The starting design is a nanobody modelled against translation initiation factor 1A. No experiment stands behind what follows: structures and outcomes alike are computed.

Target sequence: MAEGDENITNASGEEQQGMRKVKLPKKEQNEMFAVVSKLLGANKILAICQDSKERNCRIPGRMKKRIWLREGDLIIIKIWDFQPTKADVVWRYSNTQKHYLANRGYLKGLPI

Starting nanobody: QVQLQESGGGLVQAGGSLRLSCAASGSNLNILPMDWDRQAPGKQRELVATIHSDGSTVYADSVKGRFTISRDNAKNTVYLQMNSLKPEDTAVYYCNALIRIAEGWYEPYWGQGTQVTVSS

Predicted structure:
């Protein structure tokens, strides 16, 4: 299962799809929630992560042609093994999914 | 395969207490987040309380200090202790569990609901 393949093509109908299933970070694979704080260009963004650290995050090539990230978007990032100040973007949530997660306390510590 | 069964609803006077139970059966639910939602007549369903696998909880503002969610992982059961009940708490209460369907992917399931009626 490739990280970028799971949600990119399913953006249409997000409200219904978000209520039918939801992706959560795989902590055992160094994933966590984050919020996009700044677009940096060149496939890069800054994100405020749930561990209170800000990271330079790469948008993998597969994702950059299929989604557009905006400041304030809720995402999942995966921290790099040997450079923990850097991460890859794994997933972007719809607003419906973001609301669902926020209301249920999944997003504590994030600026949402 | 997964079934959620709510119980403990009923008619109670304002200021009274009830304890709701939600028993889950089927797959292993011990680590799953579970919540209580409610729906009053003519209104949208709303979150009441959530309990996460690590035991942390979230409450709607309208119930903070009056309701307590808890879990017995050995029984796959979540509880909602409702104290100082008000007529505004009258609703059908649903429990909800987030069920893992694949690595990193979850699907919410709801029970059939239990009626709580608070008379003034």
């Amino acid at each position: 299962m490739a990280e970028g393949d799971e949600n990119i093509t399913n953006a249409s109908g997000e409200e219904q799809q978000g209520m039918r299933k939801v992706k959560l970070p795989k902590k055992e694979q160094n994933e966590m929630f984050a919020v996009v704080s700044k677009l940096l260009g060149a496939n890069k963004i800054l994100a405020i992560c749930q561990d209170s650290k800000e990271r330079n995050c790469r948008i993998p090539g597969r994702m950059k042609k299929r989604i557009w990230l905006r400041e304030g978007d809720l995402i999942i990032i995966k921290i790099w093994d040997f450079q923990p100040t850097k991460a890859d973007v794994v997933w972007r949530y719809s607003n419906t999914q973001k609301h669902y997660l926020a209301n249920r306390g999944y997003l504590k510590g994030l600026p949402i | 395969q997964v079934q959620l069964q709510e119980s403990g609803g009923g008619l109670v006077q304002a200021g009274g207490s009830l304890r709701l139970s939600c028993a889950a059966s089927g797959s292993n639910l011990n680590i799953l987040p579970m919540d209580w939602d409610r729906q009053a007549p003519g209104k949208q369903r709303e979150l009441v309380a959530t309990i996460h696998s690590d035991g942390s909880t979230v409450y709607a503002d309208s119930v903070k200090g009056r309701f307590t969610i808890s879990r017995d992982n050995a029984k796959n059961t979540v509880y909602l202790q409702m104290n100082s009940l008000k007529p505004e708490d009258t609703a059908v209460y649903y429990c909800n569990a987030l069920i893992r369907i694949a690595e990193g992917w979850y699907e919410p399931y709801w029970g059939q609901g239990t009626q709580v009626t608070v008379s003034s």

Residues are numbered sequentially along each chain, not by an antibody scheme. The binder's CDR3 runs beside a target loop, with Gly104 and Tyr106 forming backbone hydrogen bonds to target Leu24 and Val22, and Trp105 resting against target Lys21, Val22, Lys23 and Trp91. Nearby, binder Asp35 and Asp37 form salt bridges with target Arg104, while binder His52 bonds to that arginine's backbone and touches the target's own Tyr106. Mutations always refer to the binder, and each mutant is compared with the working design, the best so far.

Versus the starting design, L98D+Y106R is predicted to bind far worse. No reliable pose emerges, so the new contacts are unknown. Binder Leu98 and Tyr106 originally lie against target Val22 and Leu24 respectively, and charged side chains are plausibly poor partners for these nonpolar residues.

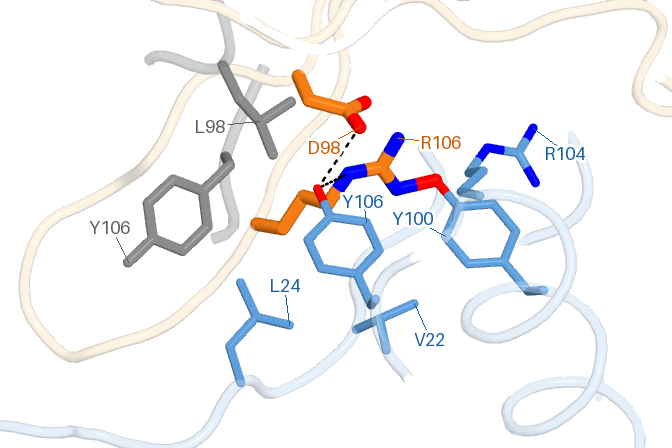
L98D+Y106R near target Val22, Leu24, Tyr100, Arg104 and Tyr106, with old side chains gray, new ones orange and target residues blue. Dashes in these pictures mark polar contacts in a single prediction; the description keeps to bonds found in a majority of the models.

Our calculations indicate that D35Y+E103W is roughly neutral toward complex formation, and it is not kept. Binder Tyr35 still touches target Arg104 but gives up the salt bridge. In CDR3, Trp103 replaces a like-charge approach to target Glu28 with a hydrogen bond. Binder Asn96 gains bonds to target Tyr100 and Arg104, while Pro33 and His52 lose their contacts, so gains and losses may cancel.

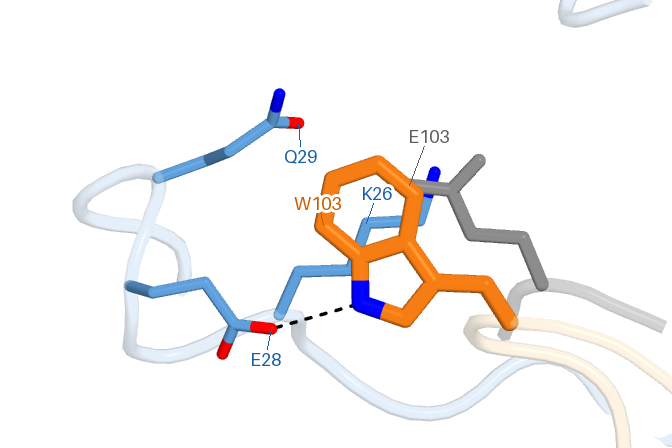
E103W beside target Lys26, Glu28 and Gln29.

Y106F+E107P likely disfavors complex formation. Binder Phe106 keeps the tyrosine's backbone bond to target Val22 and its contact with Leu24. Pro107 meets target Lys21, where the glutamate only grazed Arg20. Binder Ile101 and Glu103 lose contact with target Lys21 and Lys26, suggesting that CDR3 shifts, although either mutation could be responsible.

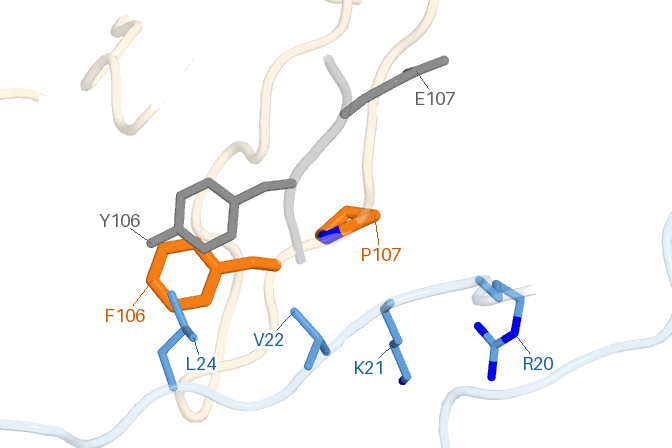
Y106F+E107P with target Arg20, Lys21, Val22 and Leu24.

Versus the working design, P33S+S53D is predicted to bind better. In CDR1, Ser33 hydrogen-bonds to target Tyr106, which the proline could only lean against. Position 53 in CDR2 makes no lasting target contact before or after. Binder Leu32, Thr50 and Asn96 now engage target Tyr106, Arg104 and Tyr100 respectively, while Leu98 leaves Val22 and sits against the two tyrosines. The serine hydroxyl offers the more direct explanation, but the pair is not separated. Both mutations enter the working design.

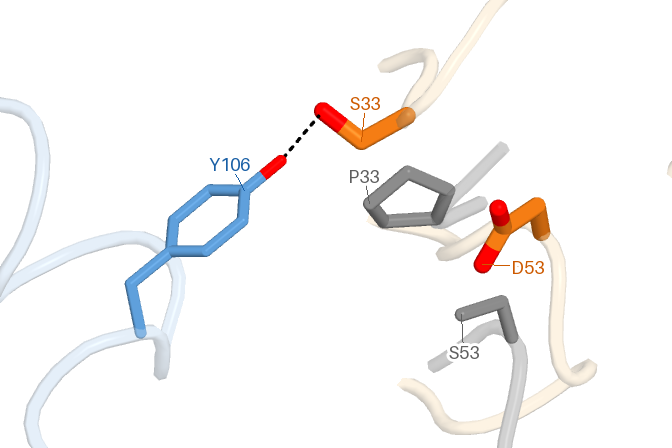
P33S+S53D with target Tyr106.

Our calculations indicate that L98E+E107Y strongly disfavors complex formation. Binder Glu98 hydrogen-bonds to target Tyr100 but loses the leucine's nonpolar contacts with Tyr100 and Tyr106. Binder Tyr107 extends its reach from target Lys21 to Met19 and Arg20, while Leu47, Thr50 and Asn96 lose contacts with the target helix. The new hydrogen bond probably cannot repay placing a carboxylate in a largely nonpolar site.

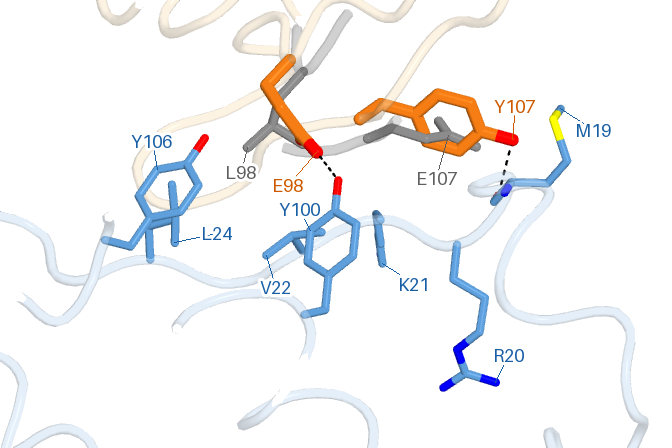
L98E+E107Y among target Met19, Arg20, Lys21, Val22, Leu24, Tyr100 and Tyr106.

T50V+G104T likely leaves complex formation about unchanged, and it is set aside. In CDR2, Val50 touches target Arg104 as the threonine did, so the hydroxyl seems dispensable. Binder Thr104 preserves the backbone bond to target Leu24, adds a hydrogen bond to Lys23 and touches Lys26. These gains may be offset as binder Glu103 loses its bond to target Gln29 and Glu107 leaves Lys21.

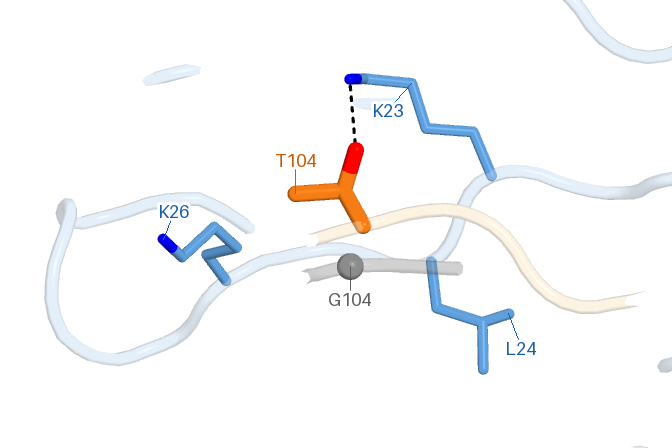
G104T beside target Lys23, Leu24 and Lys26.

Versus the working design, G104P+Y106L is expected to bind worse. Binder Pro104 touches target Lys23 and Lys26 but loses the backbone bond to Leu24, consistent with proline's lack of an amide hydrogen. Binder Leu106 retains its backbone bond and lies against target Val22, Lys23 and Leu24. The broken backbone pairing is a plausible cause, though removal of the aromatic ring may also count.

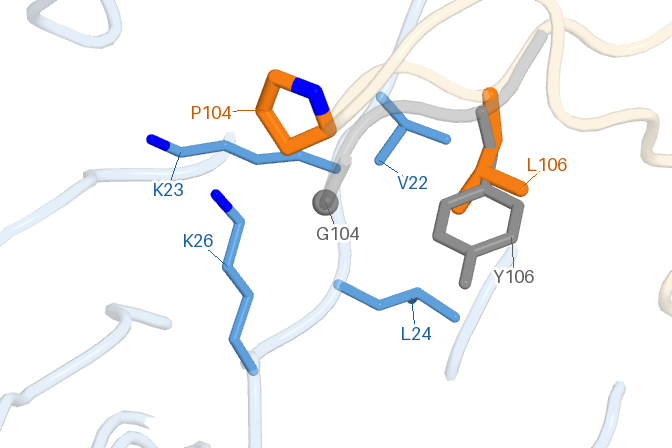
G104P+Y106L along target Val22, Lys23, Leu24 and Lys26.

Our calculations indicate that H52Y+Y106T strongly disfavors complex formation. Binder Tyr52 keeps the histidine's contacts and adds a bond to the backbone of target Gly105. Binder Thr106 likewise keeps its contacts and adds a bond to the backbone of target Val22. Elsewhere, binder Leu32, Glu103 and Glu107 lose contacts while Pro108 and Trp110 gain them. These exchanges do not readily explain so large a decline.

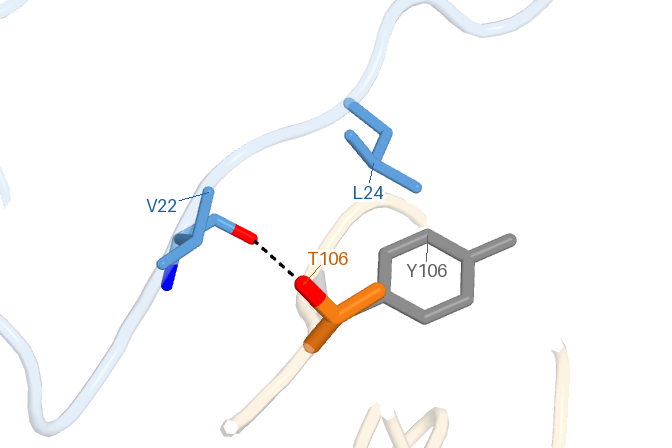
Y106T beside target Val22 and Leu24.

L98F+E103D likely favors complex formation. Where the leucine reached only target Tyr100 and Tyr106, binder Phe98 also meets Val22, Leu24 and Leu101, apparently filling a hydrophobic pocket between the target's loop and helix. The shorter binder Asp103 gives up the bond to target Gln29 and forms a salt bridge with Lys26, although it remains near the like-charged Glu28. Either change could supply the gain, and both join the working design.

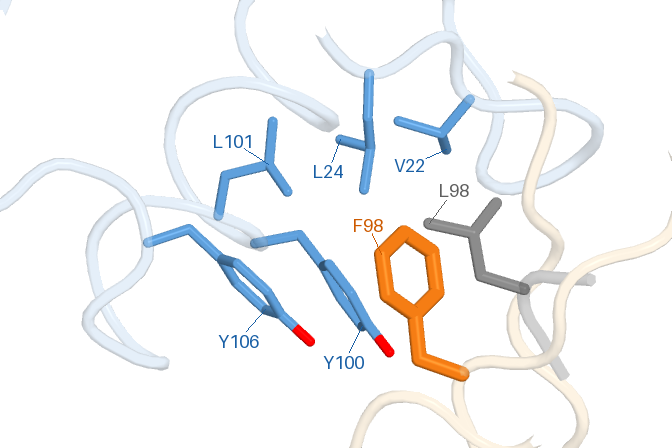
L98F among target Val22, Leu24, Tyr100, Leu101 and Tyr106.

Versus the working design, F98G+E107R is predicted to bind far worse. Without a side chain, binder position 98 loses all its steady target contacts. Binder Arg107 brings a positive charge near target Lys21, where the glutamate lay against Arg20. Binder Leu32, Asp35 and Thr50 also lose packing around target Tyr106 and Arg104, as though emptying the pocket loosens its surroundings.

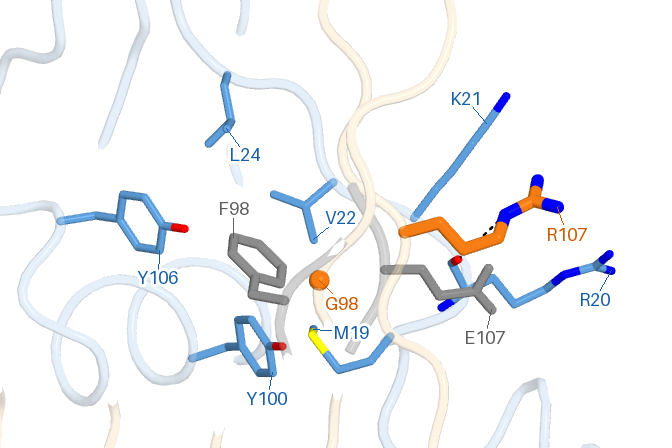
F98G+E107R with target Met19, Arg20, Lys21, Val22, Leu24, Tyr100 and Tyr106.

Our calculations indicate that H52W+G104I strongly disfavors complex formation. Binder Trp52 still bonds to the backbone of target Arg104 and touches Gly105 as well as Tyr106. Binder Ile104 keeps the backbone bond to target Leu24 and adds contact with Lys23 and Lys26. The contacts do not account for the result. Since the branched threonine was tolerated at 104, the bulk of tryptophan at 52 is a reasonable but unproven suspect.

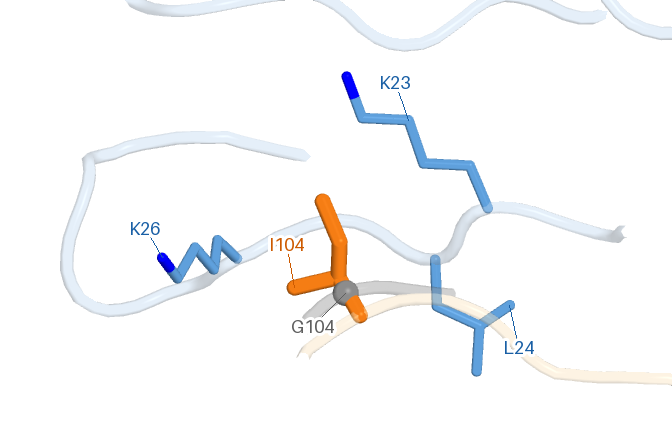
G104I beside target Lys23, Leu24 and Lys26.

F98E+G104D likely disfavors complex formation by a wide margin. The mutant cannot be placed on the target with confidence. It replaces the pocket-filling binder Phe98 with an acid and adds another at the glycine that pairs with target Leu24. The cost of burying charge at 98 would fit the earlier acidic substitutions there, but the share of Asp104 is unknown.

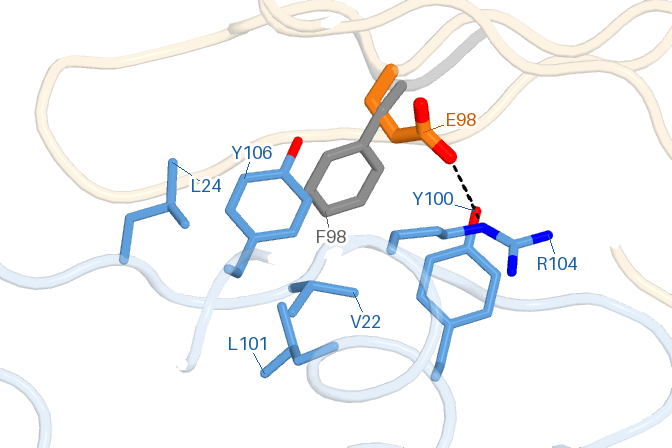
F98E near target Val22, Leu24, Tyr100, Leu101, Arg104 and Tyr106.

Versus the working design, S33N+F98W is expected to bind far worse. Binder Asn33 preserves the serine's hydrogen bond to target Tyr106. Binder Trp98 touches target Val22 and bonds to Tyr100, but no longer reaches Leu24, Leu101 or Tyr106. Binder Leu47, Thr50 and Asn96 also lose contacts with the helix, suggesting that the indole is too large to sit as the phenyl ring does.

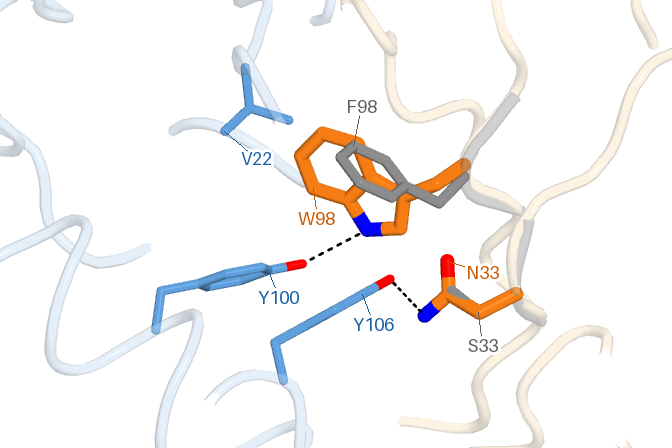
S33N+F98W with target Val22, Tyr100 and Tyr106, the old binder superposed on the new pose.

Our calculations indicate that F98V+I101L strongly disfavors complex formation. The modelled pose is too uncertain to interpret. Both mutations remain hydrophobic, but valine is probably too short to span the pocket that binder Phe98 occupies. Exchanging binder Ile101, which rests against target Lys21, may contribute as well.

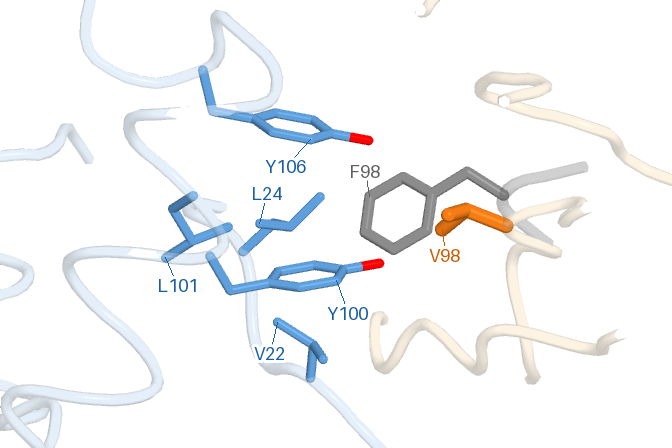
F98V near target Val22, Leu24, Tyr100, Leu101 and Tyr106.

L32V+H52L likely disfavors complex formation. Binder Val32 and Leu52 both stay in contact with target Tyr106, but leucine cannot reproduce the histidine's hydrogen bond to the backbone of target Arg104. That loss may matter, although the tyrosine and tryptophan mutants suggest that the bond alone is not enough.

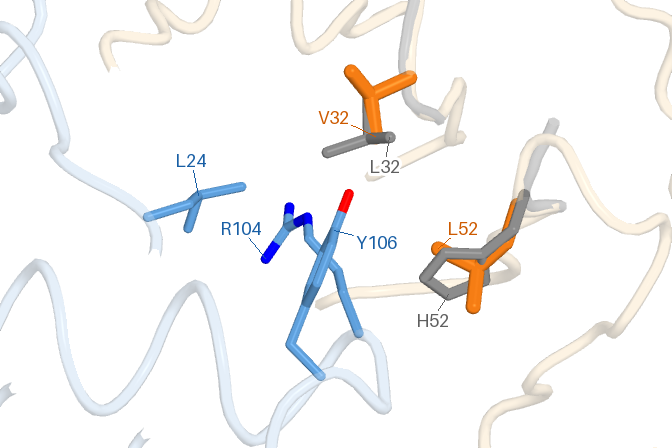
L32V+H52L with target Leu24, Arg104 and Tyr106.

Versus the working design, S33T+E107R is predicted to bind about equally well, and it is not adopted. Binder Thr33 retains the hydrogen bond to target Tyr106. Binder Arg107 lies against target Arg20 as the glutamate did, now with like charge, and binder Asp35 loses some packing with target Arg104. Tolerance of the arginine here points to F98G as the main liability in F98G+E107R.

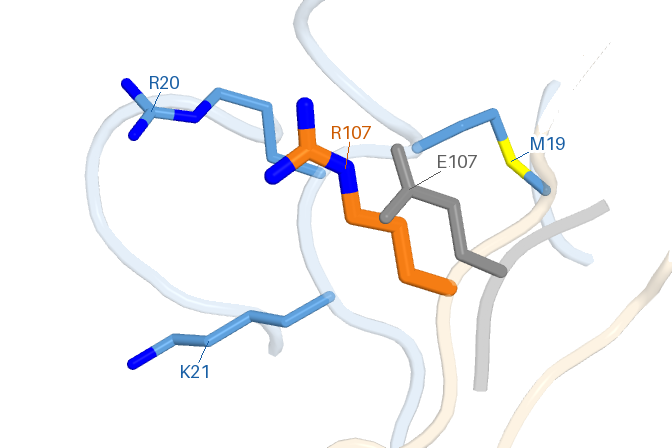
E107R beside target Met19, Arg20 and Lys21.

Our calculations indicate that H52N+P108R strongly disfavors complex formation. Binder Asn52 only grazes target Arg104 and Tyr106, losing the histidine's hydrogen bond. In CDR3, Arg108 expands the proline's contacts with target Met19 and Tyr100 to include Gly18 and Arg20, and forms new hydrogen bonds. Binder Leu47 and Asn96 meanwhile part from target Asn103 and Tyr100, so the gains along the loop seem not to compensate for a looser hold on the helix.

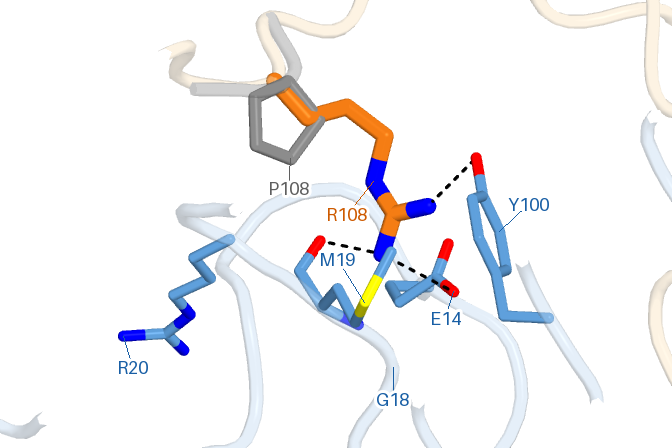
H52N+P108R viewed at position 108 with target Glu14, Gly18, Met19, Arg20 and Tyr100, the old binder superposed on the new pose.

The best design overall is P33S+S53D+L98F+E103D, which has a confidently modelled interface and is predicted to bind far better than the start.

Final nanobody: QVQLQESGGGLVQAGGSLRLSCAASGSNLNILSMDWDRQAPGKQRELVATIHDDGSTVYADSVKGRFTISRDNAKNTVYLQMNSLKPEDTAVYYCNAFIRIADGWYEPYWGQGTQVTVSS

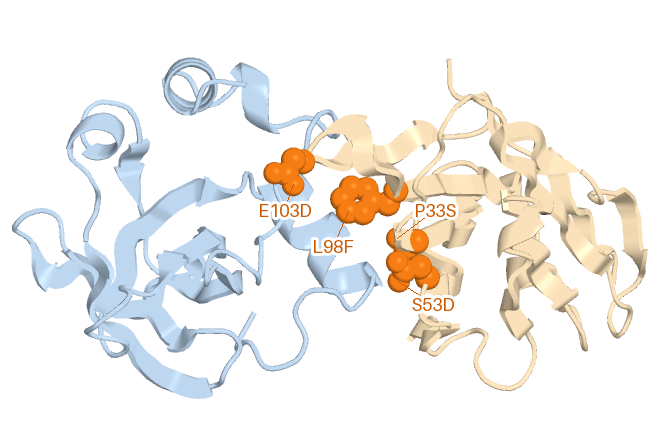
The final complex, with the target pale blue, the binder pale orange and side chains that differ from the start as orange spheres.

Because every mutant changes a pair of residues, preferences at single positions remain inferences. The predictions favor phenylalanine at binder position 98, in the pocket formed by target Val22, Leu24, Tyr100, Leu101 and Tyr106. Leucine serves there too, but mutants carrying an acid, glycine, valine or tryptophan fare far worse. Around the pocket, the favored design offers target Tyr106 a small hydroxyl side chain at 33, serine or threonine, and holds target Arg104 with Asp35, Asp37 and His52. Every mutant that replaces the histidine is predicted to bind worse.

Along the target loop, the predictions favor intact backbone pairing through binder positions 104 and 106, with glycine or threonine at the former and tyrosine at the latter. Binder Trp105 lies against this loop, though it is never varied, and Asp103 supplies a partner for target Lys26. Positions 50 and 107 appear more permissive. The changes to avoid are a charged or ill-fitting side chain at 98, proline at 104, and added peripheral contacts that come at the expense of the hold on the target helix.